Q: What are the two sequences?

A: The target is the Ig kappa-b4 chain C region: DPVAPTVLIFPPAADQVATGTVTIVCVANKYFPDVTVTWEVDGTTQTTGIENSKTPQNSADCTYNLSSTLTLTSTQYNSHKEYTCKVTQGTTSVVQSFNRGDC

The starting binder is a nanobody: QVQLQESGGGLVQAGGSLRLSCAASGSFRSIYRDGWYRQAPGKQRELVAAINSRGSTTYANSVKGRFTISRDNAANTVYLQMNSLKPEDTAVYYCNVRIYDLRNIGLEYWGQGTQVTVSS

Predicted complex (target, then binder):
């Protein structure tokens, strides 16, 4: 049976924003079958700056874990508000978002 | 299952106003983000406005100052007040709702879309 991912999004550390380059992290855990990851910034799908890393399949439960990073300049990051990670499995999307500046 | 009921579209002259609404019903723990997207013929769907559970809003630059997103939490209904409409606002408008389901998993649902046509 399919296993939906648990999805978490992690805003960049404040001191990273000061350095000129920002990395935002999204984790999709314990899922089967495979997923695709889409990043949206203020509702616009991103096509660059994305790196994904997937674990080998767990032999006990056949699931995967995946991390995805979106890398932006600090200027790009500070000019947008809503950051979304969307993890799609078949026709179902599991999503997490944050707004820059919210707790 | 979550059902979305959109209303409020139609034909309007430039400079006019419309108010879109989208009511969510079904089985979910909470709604954490509501949004309106639009898609004109031959173009990609774009975000028009969004509001989260803390009341923080996001607007496309092309609609800032003219459109207002709001939510009635008791009715699980999101609204888009569209003022000073322009012909370039002509599009199909889609409601988008992001919820936490009963297992606390974040899921996304889309409305069927409502046509907005602005005549010059």
């Amino acid at each position: 049976d399919p296993v939906a991912p648990t999805v978490l999004i992690f805003p960049p550390a404040a001191d990273q924003v000061a350095t000129g380059t920002v990395t935002i992290v999204c984790v999709a855990n314990k899922y089967f079958p495979d997923v695709t990851v889409t990043w949206e910034v203020d509702g616009t799908t991103q096509t660059t700056g994305i790196e994904n890393s997937k674990t080998p399949q767990n032999s006990a439960d056949c699931t995967y874990n995946l991390s995805s990073t979106l890398t932006l300049t600090s200027t790009q990051y500070n000019s947008h508000k809503e950051y979304t990670c969307k993890v799609t499995q078949g026709t179902t999307s599991v999503v997490q978002s944050f707004n820059r500046g919210d707790c | 299952q979550v059902q979305l009921q959109e209303s409020g579209g139609g034909l309007v002259q430039a400079g006019g106003s419309l108010r879109l609404s989208c009511a969510a019903s079904g089985s979910f723990r909470s709604i954490y983000r509501d949004g309106w997207y639009r898609q004109a013929p031959g173009k990609q769907r774009e975000l028009v406005a969004a509001i989260n559970s803390r009341g923080s809003t996001t607007y496309a630059n092309s609609v800032k100052g003219r459109f207002t997103i709001s939510r009635d939490n008791a009715a699980n209904t999101v609204y888009l007040q569209m003022n000073s409409l322009k012909p370039e606002d002509t599009a199909v408008y889609y409601c988008n709702v992001r919820i936490y389901d009963l297992r606390n998993i974040g899921l996304e649902y889309w409305g069927q879309g409502t046509q907005v046509t602005v005549s010059s």

Both are numbered sequentially. Every structure and outcome here reflects a model's prediction of the interface rather than an experiment.

Q: Where is the site?

A: It spans target strands carrying Glu40, Glu82, Thr84, Lys86, Thr92 to Val95, Ser97 and Asn99, plus loops including Asp42, Gly43, Lys81 and Asp102. Edited residues always belong to the binder, and their contact partners to the target. The parent is the best design so far.

Q: What do Asn52Gly in CDR2 and Ile105Glu in CDR3 do?

A: Predicted affinity decreases, and the binder cannot be placed reliably. In the parent, Asn52 hydrogen-bonds to Asp102 and Ile105 rests against Val94. Glycine lacks that bonding side chain, and glutamate may suit a greasy partner poorly.

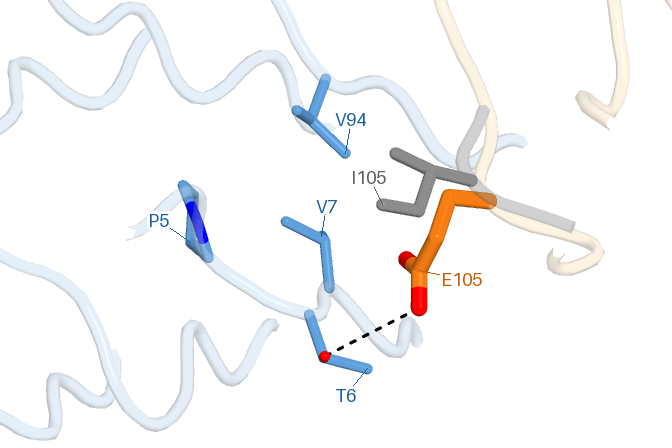
Ile105Glu near target Val7 and Val94, with the old side chain gray, the new orange and target residues blue. The close-ups each come from a single predicted structure, whose polar contacts are dashed; the text follows the consensus of the predictions, so the two can differ.

Q: And Asn52Pro with Glu108Gly in CDR3?

A: Computed binding goes down, with no dependable pose. Proline cannot replace asparagine's hydrogen bond, while glycine gives up Glu108's salt bridge to Lys86 and packing against Val95.

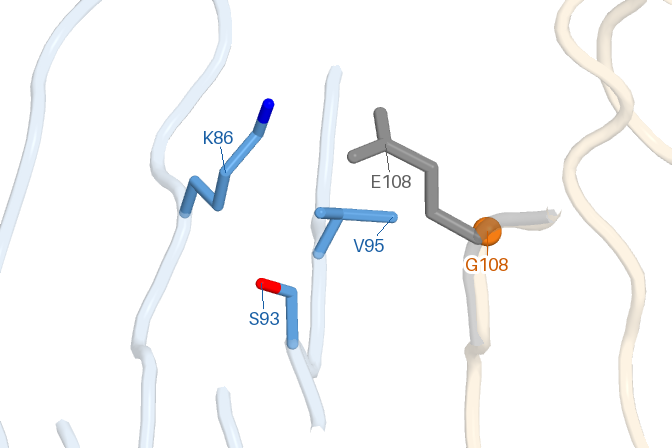
Glu108Gly overlaid on the parent's pose, with target Lys86, Ser93 and Val95.

Q: What about Asn52Leu with Leu107Tyr in CDR3?

A: The pair is predicted to be tolerated, without displacing the parent. Tyrosine settles against Thr92 and Val94, which the old leucine only grazed. Leu52 loses the Asp102 bond and merely brushes Glu82, so gains and losses may cancel.

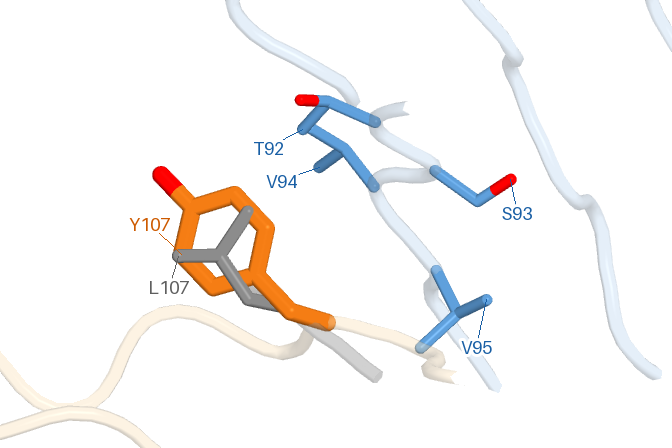
Leu107Tyr beside target Thr92 to Val95.

Q: Arg98Glu and Gly106Leu, both in CDR3?

A: They are expected to reduce affinity, and the pose is uncertain. Arg98 pairs with Glu40, hydrogen-bonds to Thr84 and Ser97, and lies against Val95; glutamate might repel Glu40. Leucine could crowd the backbone hydrogen bond between Gly106 and Val95.

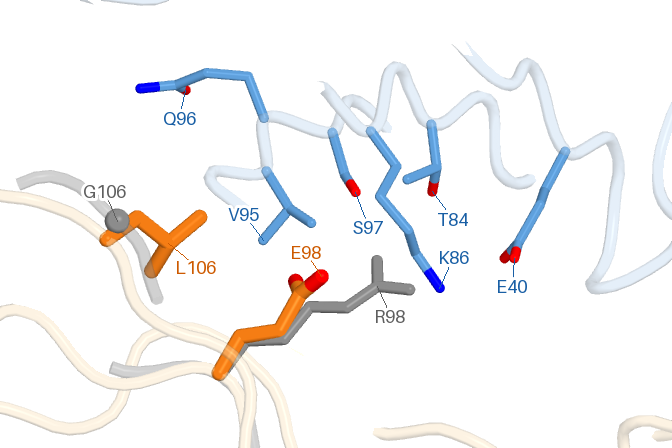
Arg98Glu and Gly106Leu overlaid on the parent's pose, near target Glu40 and Val95.

Q: How does Ser56Ile in CDR2 fare with Gly106Asp?

A: This design is predicted to impair binding and has no convincing placement. Isoleucine cannot make serine's hydrogen bonds to Lys81 and Asn99, and aspartate brings charge to the backbone pairing with Val95.

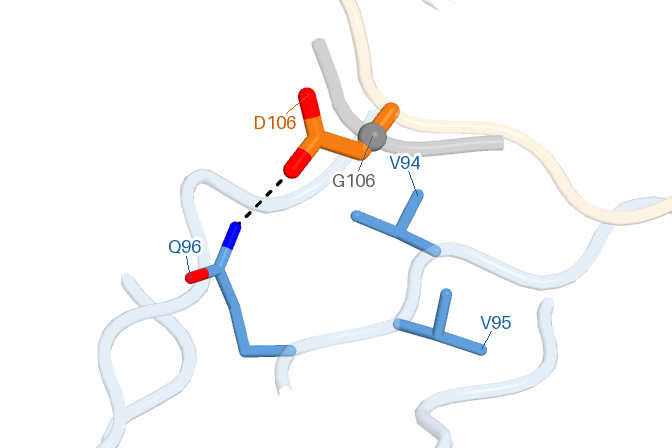
Gly106Asp beside target Val94, Val95 and Gln96.

Q: What does Tyr32Leu in CDR1 do?

A: Predicted affinity increases, making this the parent. Tyrosine hydrogen-bonds to the Val95 backbone, whereas leucine only skims that residue, and binder Asn52 and Thr57 lose hydrogen bonds too. The contacts do not explain the gain.

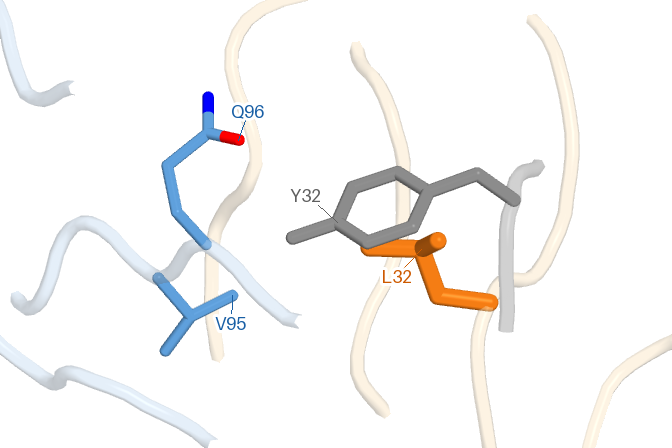
Tyr32Leu beside target Val95 and Gln96.

Q: And Arg33Asn in CDR1 with Leu107Asn?

A: Computed binding goes down sharply, leaving no trustworthy pose. Neutral asparagine cannot reproduce Arg33's salt bridge to Glu82, and is probably a poor substitute for Leu107, which now nestles against Val94.

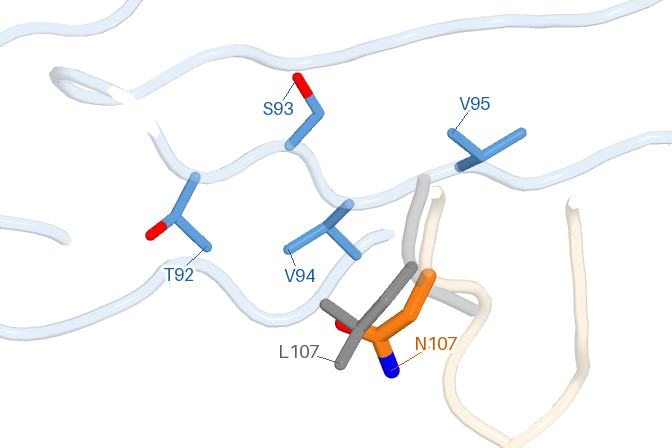
Leu107Asn beside target Thr92 to Val95.

Q: What about Leu32Phe with Arg98Glu?

A: The combination is predicted to be very damaging, and its placement is unresolved. Phenylalanine adds bulk where leucine grazes Val95. Glutamate again removes the Glu40 salt bridge and may introduce repulsion.

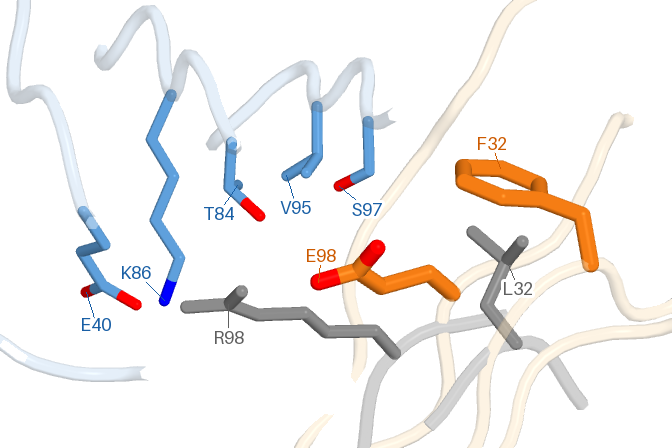
Arg98Glu and Leu32Phe near target Glu40, Val95 and Ser97.

Q: Thr58Phe in CDR2 with Arg98Trp?

A: These are expected to enhance affinity, and both carry forward. Phenylalanine lies against Asp42, which threonine hardly reached. Tryptophan surrenders the Glu40 salt bridge but covers Thr84, Val95 and Ser97, and removes a positive charge near target Lys86. Broader packing at either position may help.

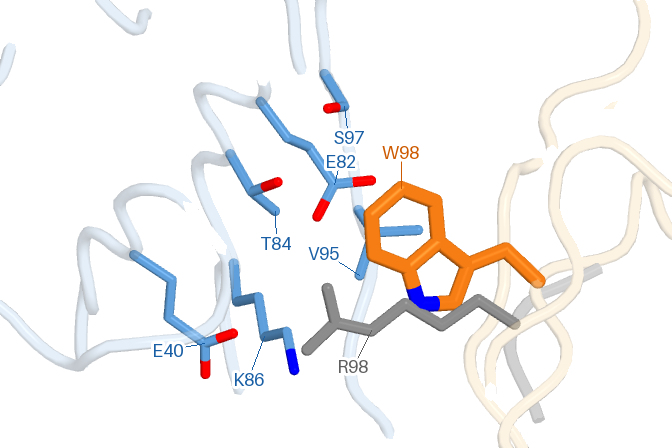
Arg98Trp among target Glu40, Thr84, Lys86, Val95 and Ser97.

Q: How about Arg33Gly with Leu107Ile?

A: Predicted affinity decreases, and the binder docks differently. Gly33 loses the Glu82 salt bridge and just brushes Phe10, while Ile107 leaves Val94 without finding a lasting partner. The lost contacts may have helped orient the binder.

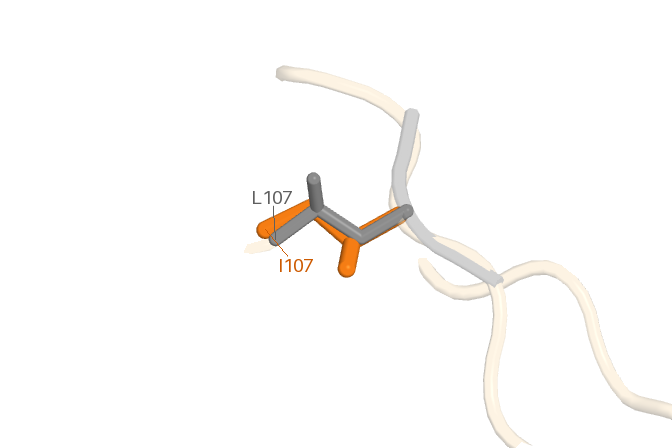
Leu107Ile with the parent overlaid on the new pose and no target residue close enough to draw.

Q: And Ile105Leu with Glu108Trp?

A: They are predicted to impair binding severely, with no reliable pose. Leucine reshapes the side chain touching Val94. Tryptophan, the more drastic change, removes the Lys86 salt bridge and might disturb Glu108's backbone bond to Ser93.

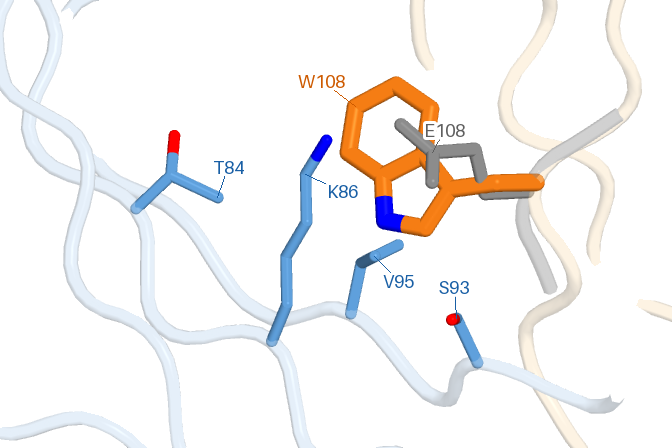
Glu108Trp overlaid on the parent's pose, near target Lys86, Ser93 and Val95.

Q: What do Ser56Asp and Trp98Ile do?

A: Computed binding goes up substantially, giving a new parent. Aspartate trades serine's hydrogen bonds for a salt bridge and packing with Lys81. Isoleucine keeps only the Val95 contact, but binder Arg33 now reaches Glu40 and Thr84, perhaps using space tryptophan vacates. Binder Tyr37 also bonds to the Gly43 backbone. Neither edit can be credited alone.

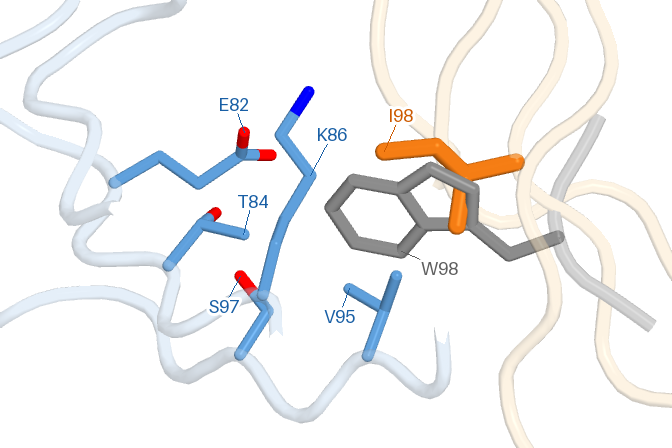
Trp98Ile near target Thr84, Val95 and Ser97.

Q: Asn52Asp with Gly106Thr?

A: This pair is expected to reduce affinity greatly. Asn52 now hydrogen-bonds to Glu82 and Asn99; aspartate holds neither, possibly repelled by Glu82. Threonine keeps the Val95 backbone pairing and adds bonds to Val95 and Gln96, but binder Arg33 loses Glu40 and Thr84.

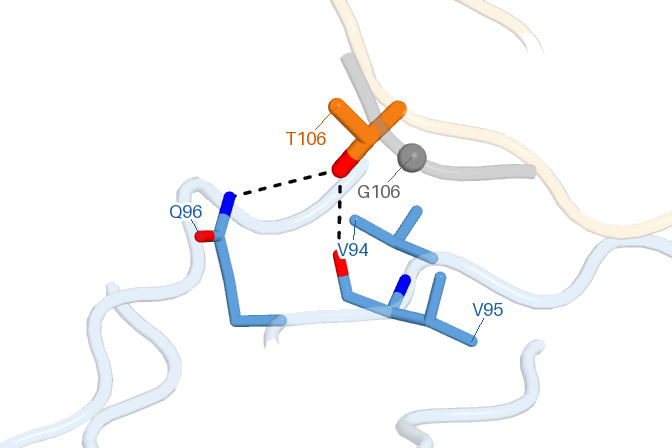
Gly106Thr beside target Val94, Val95 and Gln96.

Q: What about Arg33Phe with Asp56His?

A: Predicted affinity decreases steeply, and no clear pose emerges. Phenylalanine cannot form arginine's salt bridges to Glu40 and Glu82, and histidine lacks the negative charge that matches Lys81.

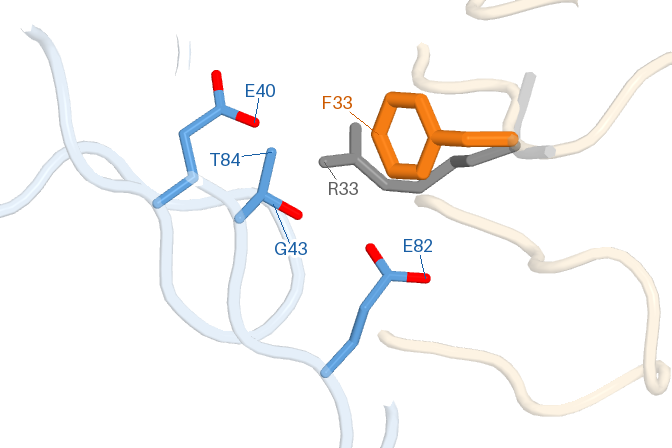
Arg33Phe overlaid on the parent's pose, near target Glu40, Glu82 and Thr84.

Q: And Asp34Glu in CDR1 with Thr57Ile in CDR2?

A: The edits are predicted to be advantageous and join the parent. Neither position touches the target consistently before or after, so contacts offer no explanation. An effect on loop shape is possible.

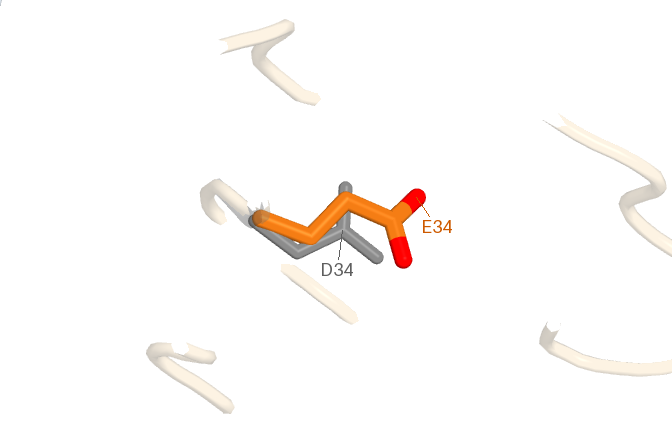
Asp34Glu, with no target residue close enough to draw.

Q: How do Leu32His and Asn52Ala fare?

A: Computed binding goes down a long way, and the pose is doubtful. Histidine is more polar than the leucine now resting on Ser97, and alanine cannot hydrogen-bond to Glu82 and Asn99 as asparagine does.

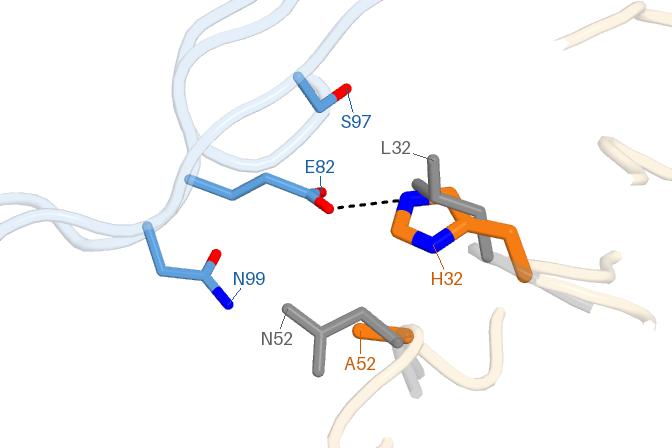
Leu32His and Asn52Ala near target Glu82, Ser97 and Asn99.

Q: Arg54Ser in CDR2 with Gly106His?

A: They are predicted to be highly damaging. Serine loses arginine's salt bridge to Asp102 and packing against Asn99. Histidine retains the Val95 backbone bond and adds one to Gln96, yet binder Arg33 again releases Glu40, suggesting a shifted interface.

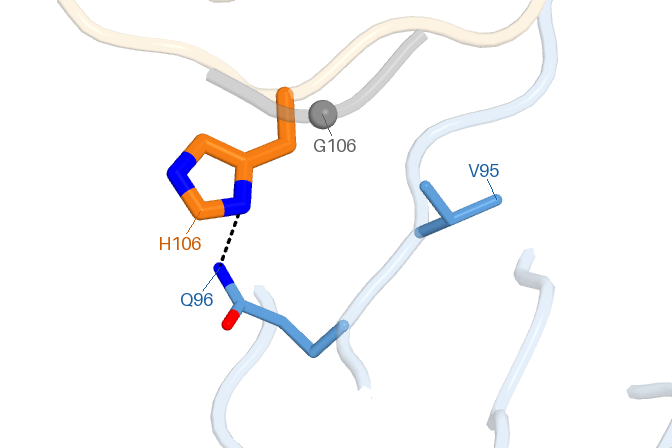
Gly106His beside target Val95 and Gln96.

Q: What about Ile98Arg with Gly106Ser?

A: Predicted affinity decreases, so the parent stands. Where isoleucine touches only Val95, arginine also reaches Glu40, Glu82, Thr84 and Ser97, and serine preserves the backbone pairing. However, binder Arg33 loses Glu40, and binder Asp56 sits near the like-charged Asp102. The two arginines may compete.

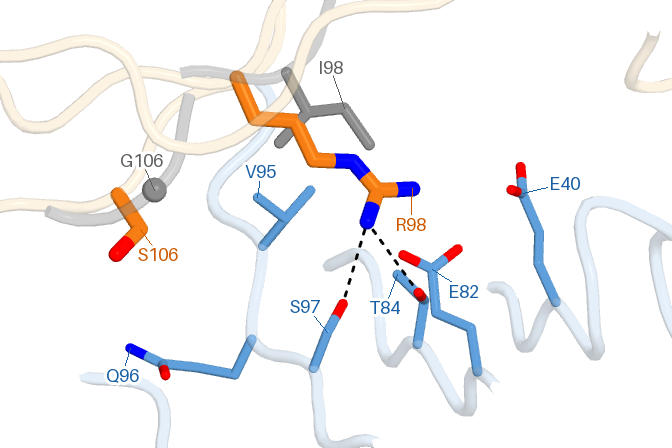
Ile98Arg and Gly106Ser near target Glu40, Glu82 and Val95.

Q: Which design is best overall?

A: The one carrying Tyr32Leu, Asp34Glu, Ser56Asp, Thr57Ile, Thr58Phe and Arg98Ile. It is predicted to improve binding greatly over the start, with a confidently modelled interface.

Its sequence is: QVQLQESGGGLVQAGGSLRLSCAASGSFRSILREGWYRQAPGKQRELVAAINSRGDIFYANSVKGRFTISRDNAANTVYLQMNSLKPEDTAVYYCNVIIYDLRNIGLEYWGQGTQVTVSS

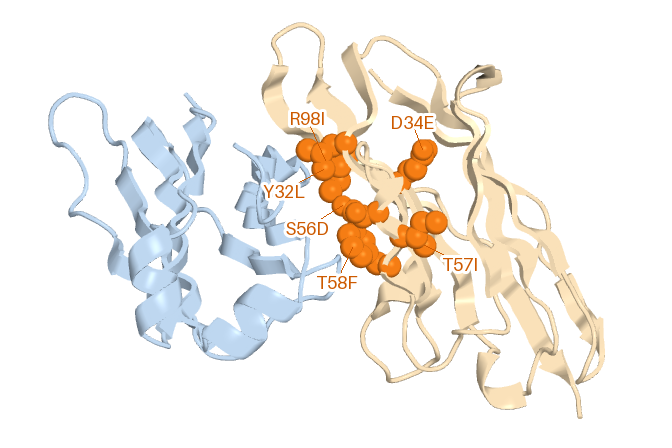
The final complex, with the target pale blue, the binder pale orange and side chains differing from the start as orange spheres.

Q: What does this target want from a binder?

A: The predictions favor matched charges: binder Arg33 against target Glu40 and Glu82, Arg54 against Asp102, Asp56 against Lys81, and Glu108 against Lys86. Binder Asn52 adds neutral hydrogen bonds to Glu82 and Asn99. For packing, they favor binder Leu32 on Ser97, Phe58 across Asp42, Lys81 and Glu82, and a compact hydrophobe, Ile98, on Val95. Binder Gly106 and Glu108 pair with the target backbone at Val95 and Ser93.

They disfavor removing those charges, putting glutamate at binder position 98, or enlarging Gly106, even when that adds contacts. Most of these edits come in pairs, so their individual effects remain inferences.